Client: I have a nanobody and its target, a MarR family winged helix-turn-helix transcriptional regulator from Pseudonocardiaceae.

Target sequence: MSTHSAATAVELGEHLGVTKQAAVQLVDELDRRGYVERRPHPHDRRSRLVALTPRGWQCIHRVVEAWTEIEQEWARLIGTQRLRDLHDDLATLTDHTADGRRVPLRPVW

Starting nanobody: QVQLVESGGGLVQAGGSLRLSCAASGIKSSIFLMAWYRQDPGKQRALVARILSVGLADYDDSVKGRFTISRDNAKNTVHLQMNSLKPEDTAVYYCNAVGDLGFRQYWGQGTQVTVSS

This is the structural model for those sequences.
Amino acid sequence: MSTHSAATAVELGEHLGVTKQAAVQLVDELDRRGYVERRPHPHDRRSRLVALTPRGWQCIHRVVEAWTEIEQEWARLIGTQRLRDLHDDLATLTDHTADGRRVPLRPVW
Amino acid sequence: QVQLVESGGGLVQAGGSLRLSCAASGIKSSIFLMAWYRQDPGKQRALVARILSVGLADYDDSVKGRFTISRDNAKNTVHLQMNSLKPEDTAVYYCNAVGDLGFRQYWGQGTQVTVSS
């Protein structure tokens, strides 16, 4: 494995805004399904780094492709400019809710 | 308006190092994925390295062990530390960002990296 940038489960939990316990459970499930793997931490032997497997990166690719297809379909329905305007409006509403900070958006499904 | 601005390219001797930087501005959503691609004349752009907002990264086999990608989420910047450069690394390097909202892709204008023998 030649991944040079990875994170501990605790760091992932902090980024996702979930508890350490929830982050560990998520990583365990993703590991069991083959989307992630744990590796020795190069600077701290007591912690493990989480890395995406090739299957995990392929899943990322497929999600981006699926959304691209959805975006193309929506652009055909309402026009490219209106879709861009919709995206801008949603981003503005999200910034307002987060007091100007960027908020990670997750698919509801 | 959305802009991705690359910097840090240039001419370097084989075995040398360069650090590429890319700053993304005007993207209203969080940035899900940032990446570096490179393009040889007459070829399609090829992935060099990519990194998720959570810090997980992946590299093309040809650069593993020599290149390191990193990002600063607060500044929406991504960096590519390129060590042990070879003449075959000569290419135009492009910054890519994928926003969370709609997974829209954004591209920089590219920065030339030239590695001489």

How does it sit?

Consultant: Every structure and binding effect here is computed, not measured. With each chain numbered sequentially, CDR2 lies against target Leu12, His15, Trp57 and the N-terminal loop. CDR3 rests on helices, with Phe103 against target Val63, Val64 and Trp67, and Leu101 against target His87, Leu90 and Ala91. CDR1 touches target Ile60 and Ala91 and hydrogen-bonds through its backbone to target Arg102.

Client: Each trial mutates the best nanobody so far, the incumbent. How does Asp58Val compare with it?

Consultant: It probably underperforms. Both side chains at this CDR2 position lie against target Trp57. Elsewhere, Arg104 gains a salt bridge to target Glu71, while packing on target Ser5 and Val64 is lost. Valine may disturb how the loops sit, though the contacts leave the cause unclear.

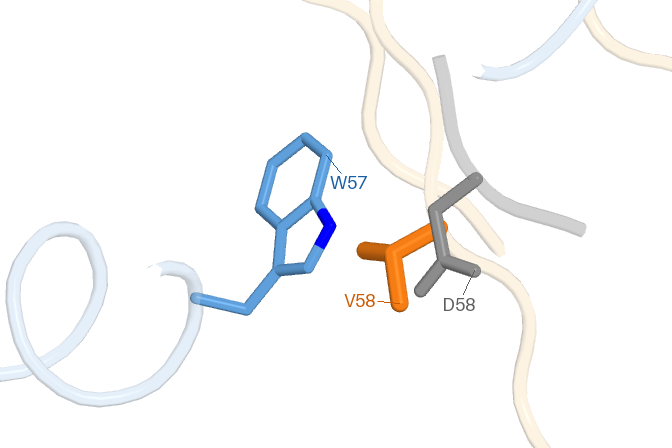
Asp58Val beside target Trp57, with the old side chain gray, the new one orange and target residues blue. In every panel, a dashed line is a polar contact in that particular model; a bond that most other predictions lack is treated as absent in the text.

Client: Does Ser29His+Asp100Ser bind less well than the incumbent?

Consultant: No, about as well, by prediction. In CDR1, position 29 gives up its backbone hydrogen bond to target Arg102 and only grazes target Ala91. In CDR3, position 100 leaves target Leu105. Neither original contact seems essential.

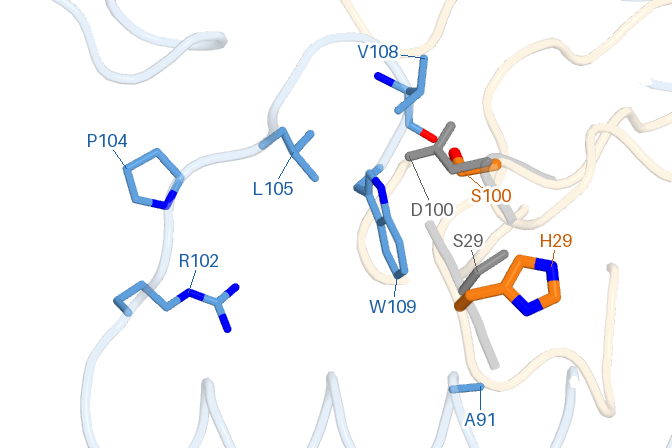
Ser29His+Asp100Ser with target Ala91, Arg102 and Leu105.

Client: Would you expect Ser29Thr+Tyr59Arg to help engage the target?

Consultant: No, predicted engagement is essentially unaffected. Thr29, with its extra methyl, rests on target Ala91, and the bond to target Arg102 goes. At the edge of CDR2, arginine merely brushes target Ser5, much as tyrosine does.

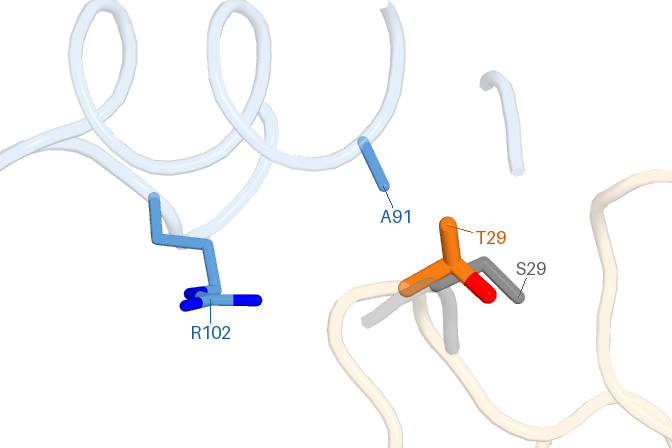
Ser29Thr with target Ala91 and Arg102.

Client: Is Gly102Arg favourable or unfavourable for binding?

Consultant: Unfavourable, in the prediction. This CDR3 glycine hardly reaches target Trp67, Glu71 and His87. Arginine packs against them all, forming a salt bridge to Glu71 and hydrogen bonds to His87 and, through its backbone, Trp67. Those gains don't explain the drop; perhaps burying a charge among aromatic rings costs more than they repay.

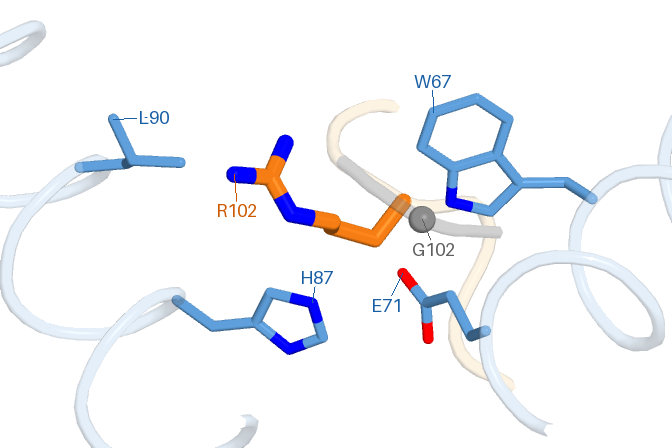
Gly102Arg among target Trp67, Glu71, His87 and Leu90.

Client: Is Tyr59Asp+Gly102His better, worse or the same?

Consultant: Predicted binding is about the same. Asp59 makes no lasting contact. His102 sets its ring against target Trp67 and His87, with a backbone hydrogen bond to Trp67, but neighbouring Leu101 and Phe103 slip off target Leu90 and Val64. Gains and losses may cancel.

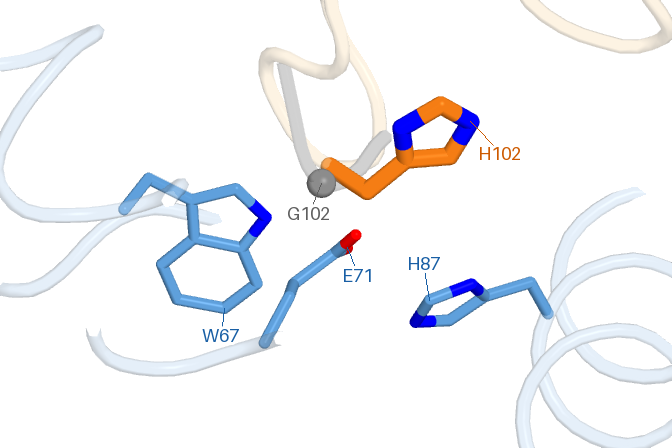
Gly102His with target Trp67, Glu71 and His87.

Client: Should Ala57Asn be avoided?

Consultant: Not necessarily; it is predicted to be neutral. In CDR2, alanine pairs backbone to backbone with target Ser5, whereas asparagine uses its side chain to bond to that backbone. The nanobody shifts, and Leu56 trades target Ala6 for Val50. This target loop appears to accept either arrangement.

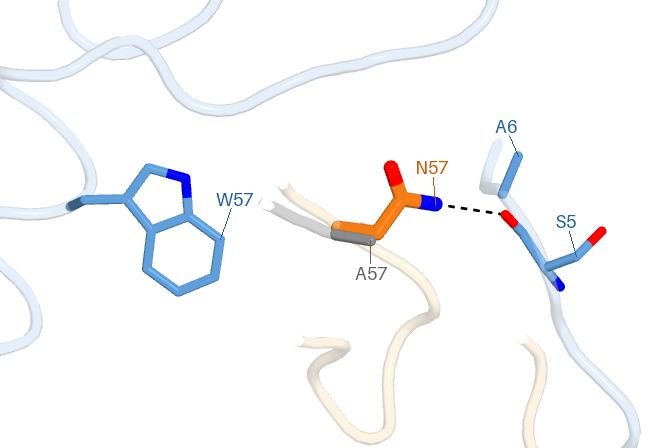
Ala57Asn near target Ser5, Ala6 and Trp57.

Client: How does Leu101Phe measure up against the incumbent?

Consultant: It probably matches it. The larger CDR3 side chain keeps target His87 and Leu90, exchanges Ala91 for Leu105, and comes with a backbone hydrogen bond to His87. Either hydrophobic residue seems to cover this patch adequately.

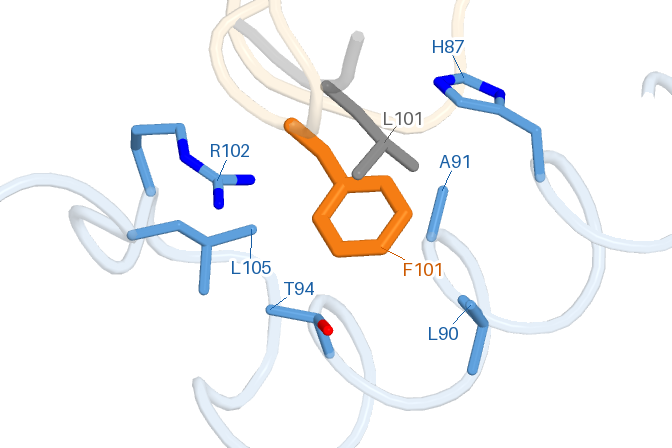
Leu101Phe with target His87, Leu90, Ala91 and Leu105.

Client: Does Phe103Tyr weaken binding?

Consultant: No, it is expected to bind about as well. Both rings nestle against target Val63, Val64 and Trp67. The added hydroxyl finds no hydrogen bond on the target, so the ring presumably does the work.

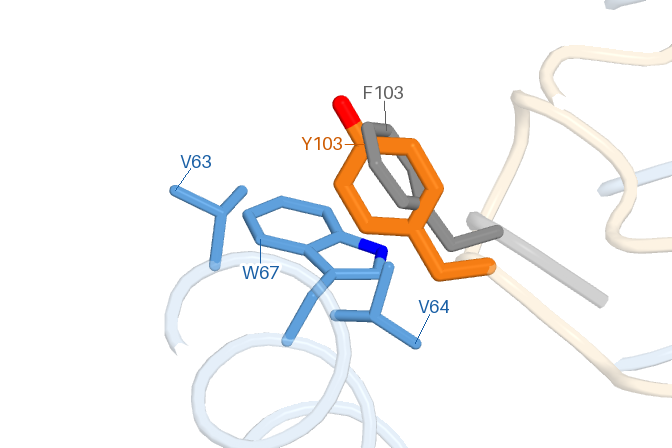
Phe103Tyr against target Val63, Val64 and Trp67.

Client: Would Ser29Arg+Arg104Leu help?

Consultant: No, modelled engagement hardly changes. Arg29 loses the backbone bond to target Arg102 and just skims the surface. In CDR3, Arg104 lies on target His87, close to the like charge of target Arg84. Leucine removes that potential repulsion and packs on both, plus target Glu71, but Leu101's loss of target Leu90 may offset this.

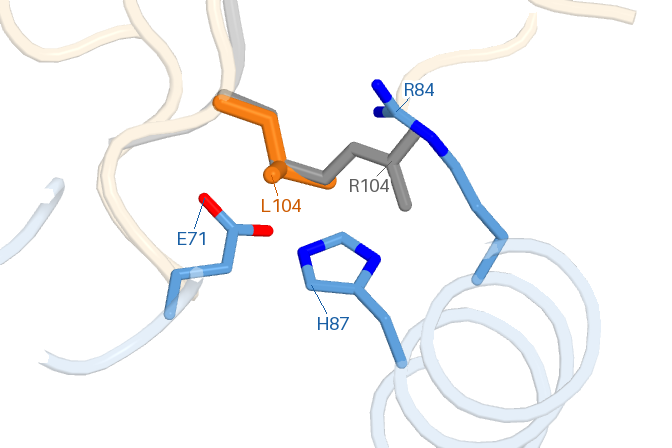
Arg104Leu with target Glu71, Arg84 and His87.

Client: Is Asp100Tyr favourable or unfavourable?

Consultant: Neither; it looks neutral in the prediction. Aspartate touches target Leu105, while tyrosine settles on no target residue. An aromatic ring probably offers little without a surface to rest on.

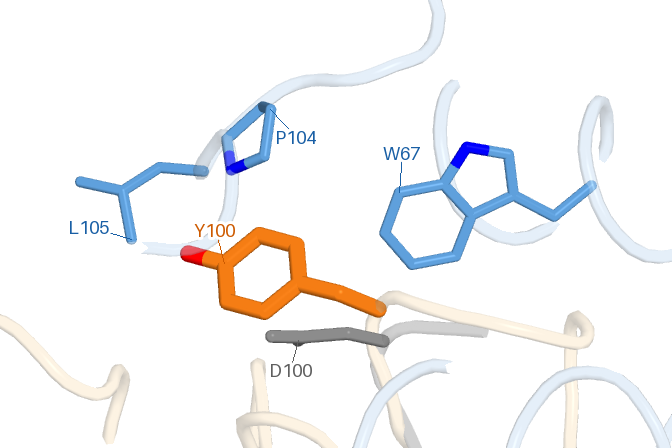
Asp100Tyr near target Trp67, Pro104 and Leu105.

Client: Is Lys28Thr better, worse or the same?

Consultant: Much the same, as computed. This CDR1 lysine lies on target Ala91, with a backbone bond to target Arg102. The shorter threonine loses the bond and scarcely reaches the helix, again suggesting that these CDR1 contacts are dispensable.

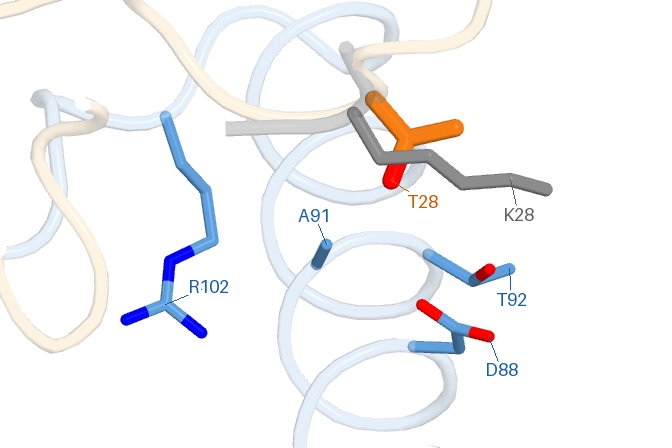
Lys28Thr near target Asp88, Ala91, Thr92 and Arg102.

Client: Should Leu52Trp+Ser53Thr be avoided?

Consultant: Yes, predicted binding drops sharply. In the incumbent's CDR2, Leu52 rests on target Trp57 and Ser53 hydrogen-bonds to target His15. The variant cannot be placed reliably, so its contacts are unknown. Extra bulk may crowd a snug site, but neither mutation can be blamed alone.

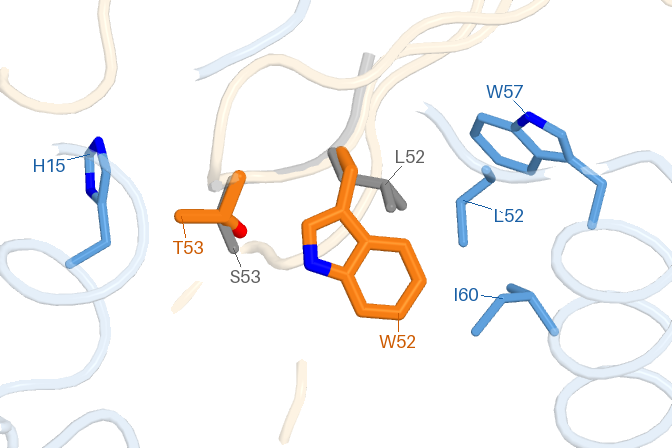
Leu52Trp+Ser53Thr with target His15, Leu52, Trp57 and Ile60.

Client: How does Val54Leu+Arg104His compare with the incumbent?

Consultant: It probably performs similarly. Leu54 in CDR2 keeps valine's hold on target Leu12 and His15, and His104 stays on target His87 without arginine's full charge. The nanobody shifts and Leu101 leaves target Leu90 and Ala91, perhaps cancelling any benefit.

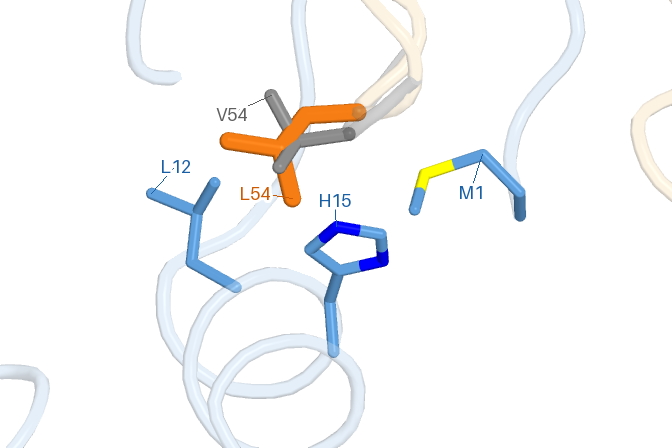
Val54Leu beside target Met1, Leu12 and His15.

Client: Does Ser29Asp bind less well?

Consultant: No, about equally in the prediction. Aspartate might pair with target Arg102, but it loses serine's backbone bond and finds no stable partner. Ser53's bond to target His15 also disappears, as in several other neutral trials, so it seems expendable.

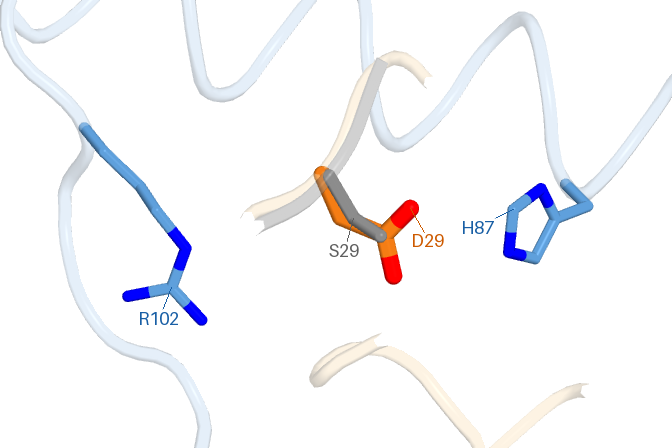
Ser29Asp near target His87 and Arg102.

Client: Would you expect Arg50Gln to help?

Consultant: Yes, it is predicted to help, and it becomes the incumbent. At the start of CDR2, glutamine keeps arginine's packing on target Trp57 and adds a hydrogen bond to target His61. The nanobody's Leu52 also reaches the target's own Leu52, while Lys28 leaves target Ala91. A shorter, neutral amide, able to donate or accept hydrogen bonds, plausibly suits the histidine better.

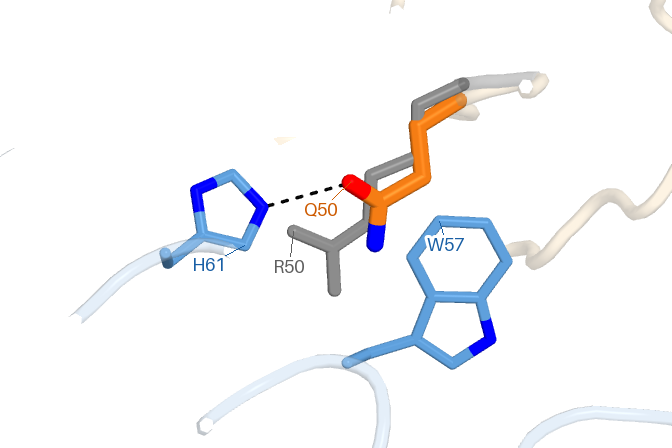
Arg50Gln with target Trp57 and His61.

Client: With Gln50 carried forward, is Ala57Pro+Asp58Glu favourable or unfavourable?

Consultant: Unfavourable for predicted binding. Proline still touches target Ser5, but the backbone hydrogen bond is gone, consistent with its lack of an amide hydrogen. Glu58 stays on target Trp57, and framework Arg71 picks up a backbone bond to target His4. Proline's rigidity or glutamate's length could be responsible; this trial cannot separate them.

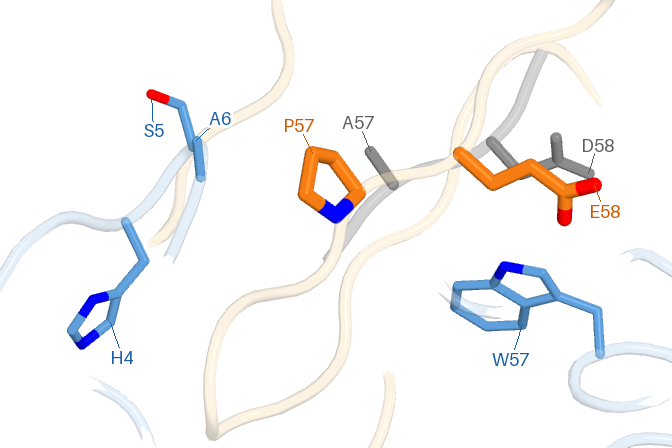
Ala57Pro+Asp58Glu with target His4, Ser5, Ala6 and Trp57.

Client: Is Ser29His+Gly102Phe better, worse or the same?

Consultant: Better, by prediction, so both mutations join the incumbent. Position 29 remains marginal, near target Ala91. Gly102 offers just a backbone bond to target Trp67, whereas phenylalanine packs among target Trp67, Trp74, His87 and Leu90. An uncharged, nonpolar ring plausibly suits this pocket better than arginine or histidine. That is a likely source of the gain, though no trial isolates it.

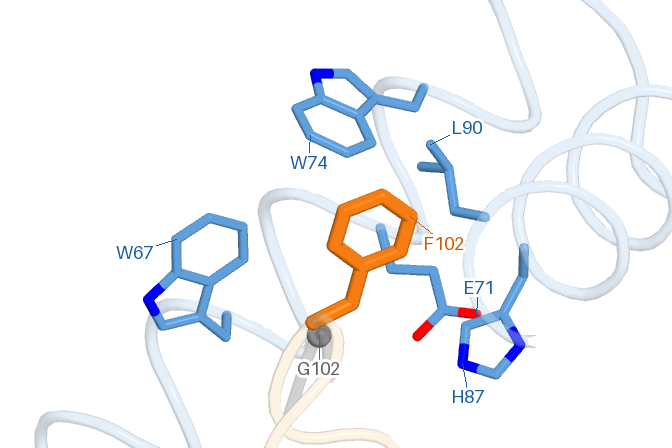
Gly102Phe among target Trp67, Glu71, Trp74, His87 and Leu90.

Client: Should Val54Trp+Leu56Ser be avoided?

Consultant: Not necessarily; the prediction is neutral, and the incumbent stays. Trp54 keeps target Leu12 and His15 and adds Ala7, while Gly55 gains a backbone bond to target Ala6. Ser56 largely gives up leucine's packing on target Ala6, Ala7, Leu12 and Leu52. Bulk added at one CDR2 position may compensate for bulk removed at the other.

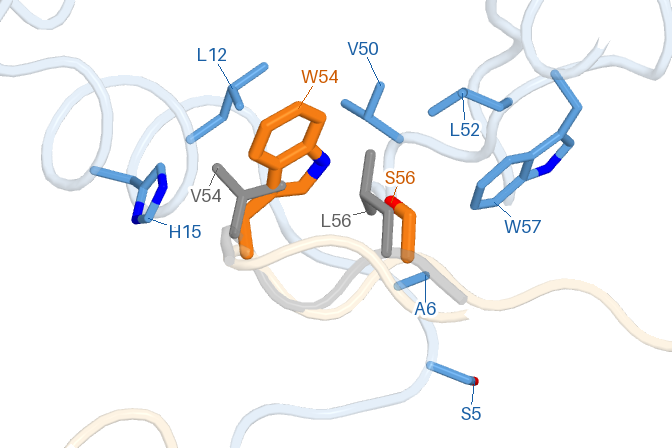
Val54Trp+Leu56Ser with target Ala6, Leu12, His15 and Leu52.

Client: Which design comes out best overall?

Consultant: The one carrying Ser29His+Arg50Gln+Gly102Phe. It is predicted to bind far better than the start, with moderate confidence in the modelled interface.

Final nanobody: QVQLVESGGGLVQAGGSLRLSCAASGIKHSIFLMAWYRQDPGKQRALVAQILSVGLADYDDSVKGRFTISRDNAKNTVHLQMNSLKPEDTAVYYCNAVGDLFFRQYWGQGTQVTVSS

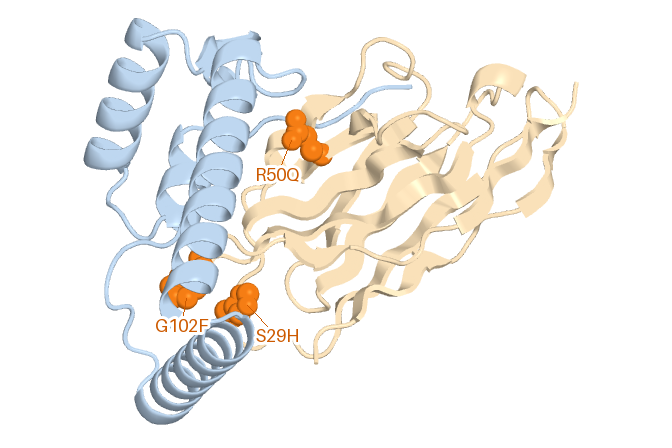
The final complex, with the target pale blue, the nanobody pale orange and side chains that differ from the start as orange spheres.

Client: What does this target want from a binder?

Consultant: The predictions favour hydrophobic coverage of its helices by CDR3: leucine or phenylalanine at 101 against target His87 and Leu90, probably phenylalanine at 102 reaching toward target Trp74, and phenylalanine or tyrosine at 103 against target Val63 and Trp67.

In CDR2, they favour glutamine at 50 for target Trp57 and His61, with hydrophobic packing from 54 and 56 around target Leu12. Leu52, Ser53 and Asp58 are safest retained, along with alanine or asparagine at 57. Nanobody positions 28, 29, 59, 100 and 104 accept the substitutions tried, though several come only in pairs.

The predictions argue against Gly102Arg, Asp58Val, Ala57Pro+Asp58Glu and especially Leu52Trp+Ser53Thr. Extra contacts alone are a poor guide: what seems to count is matching the side chain to its surroundings, with a nonpolar ring in the aromatic pocket and a neutral amide beside target His61.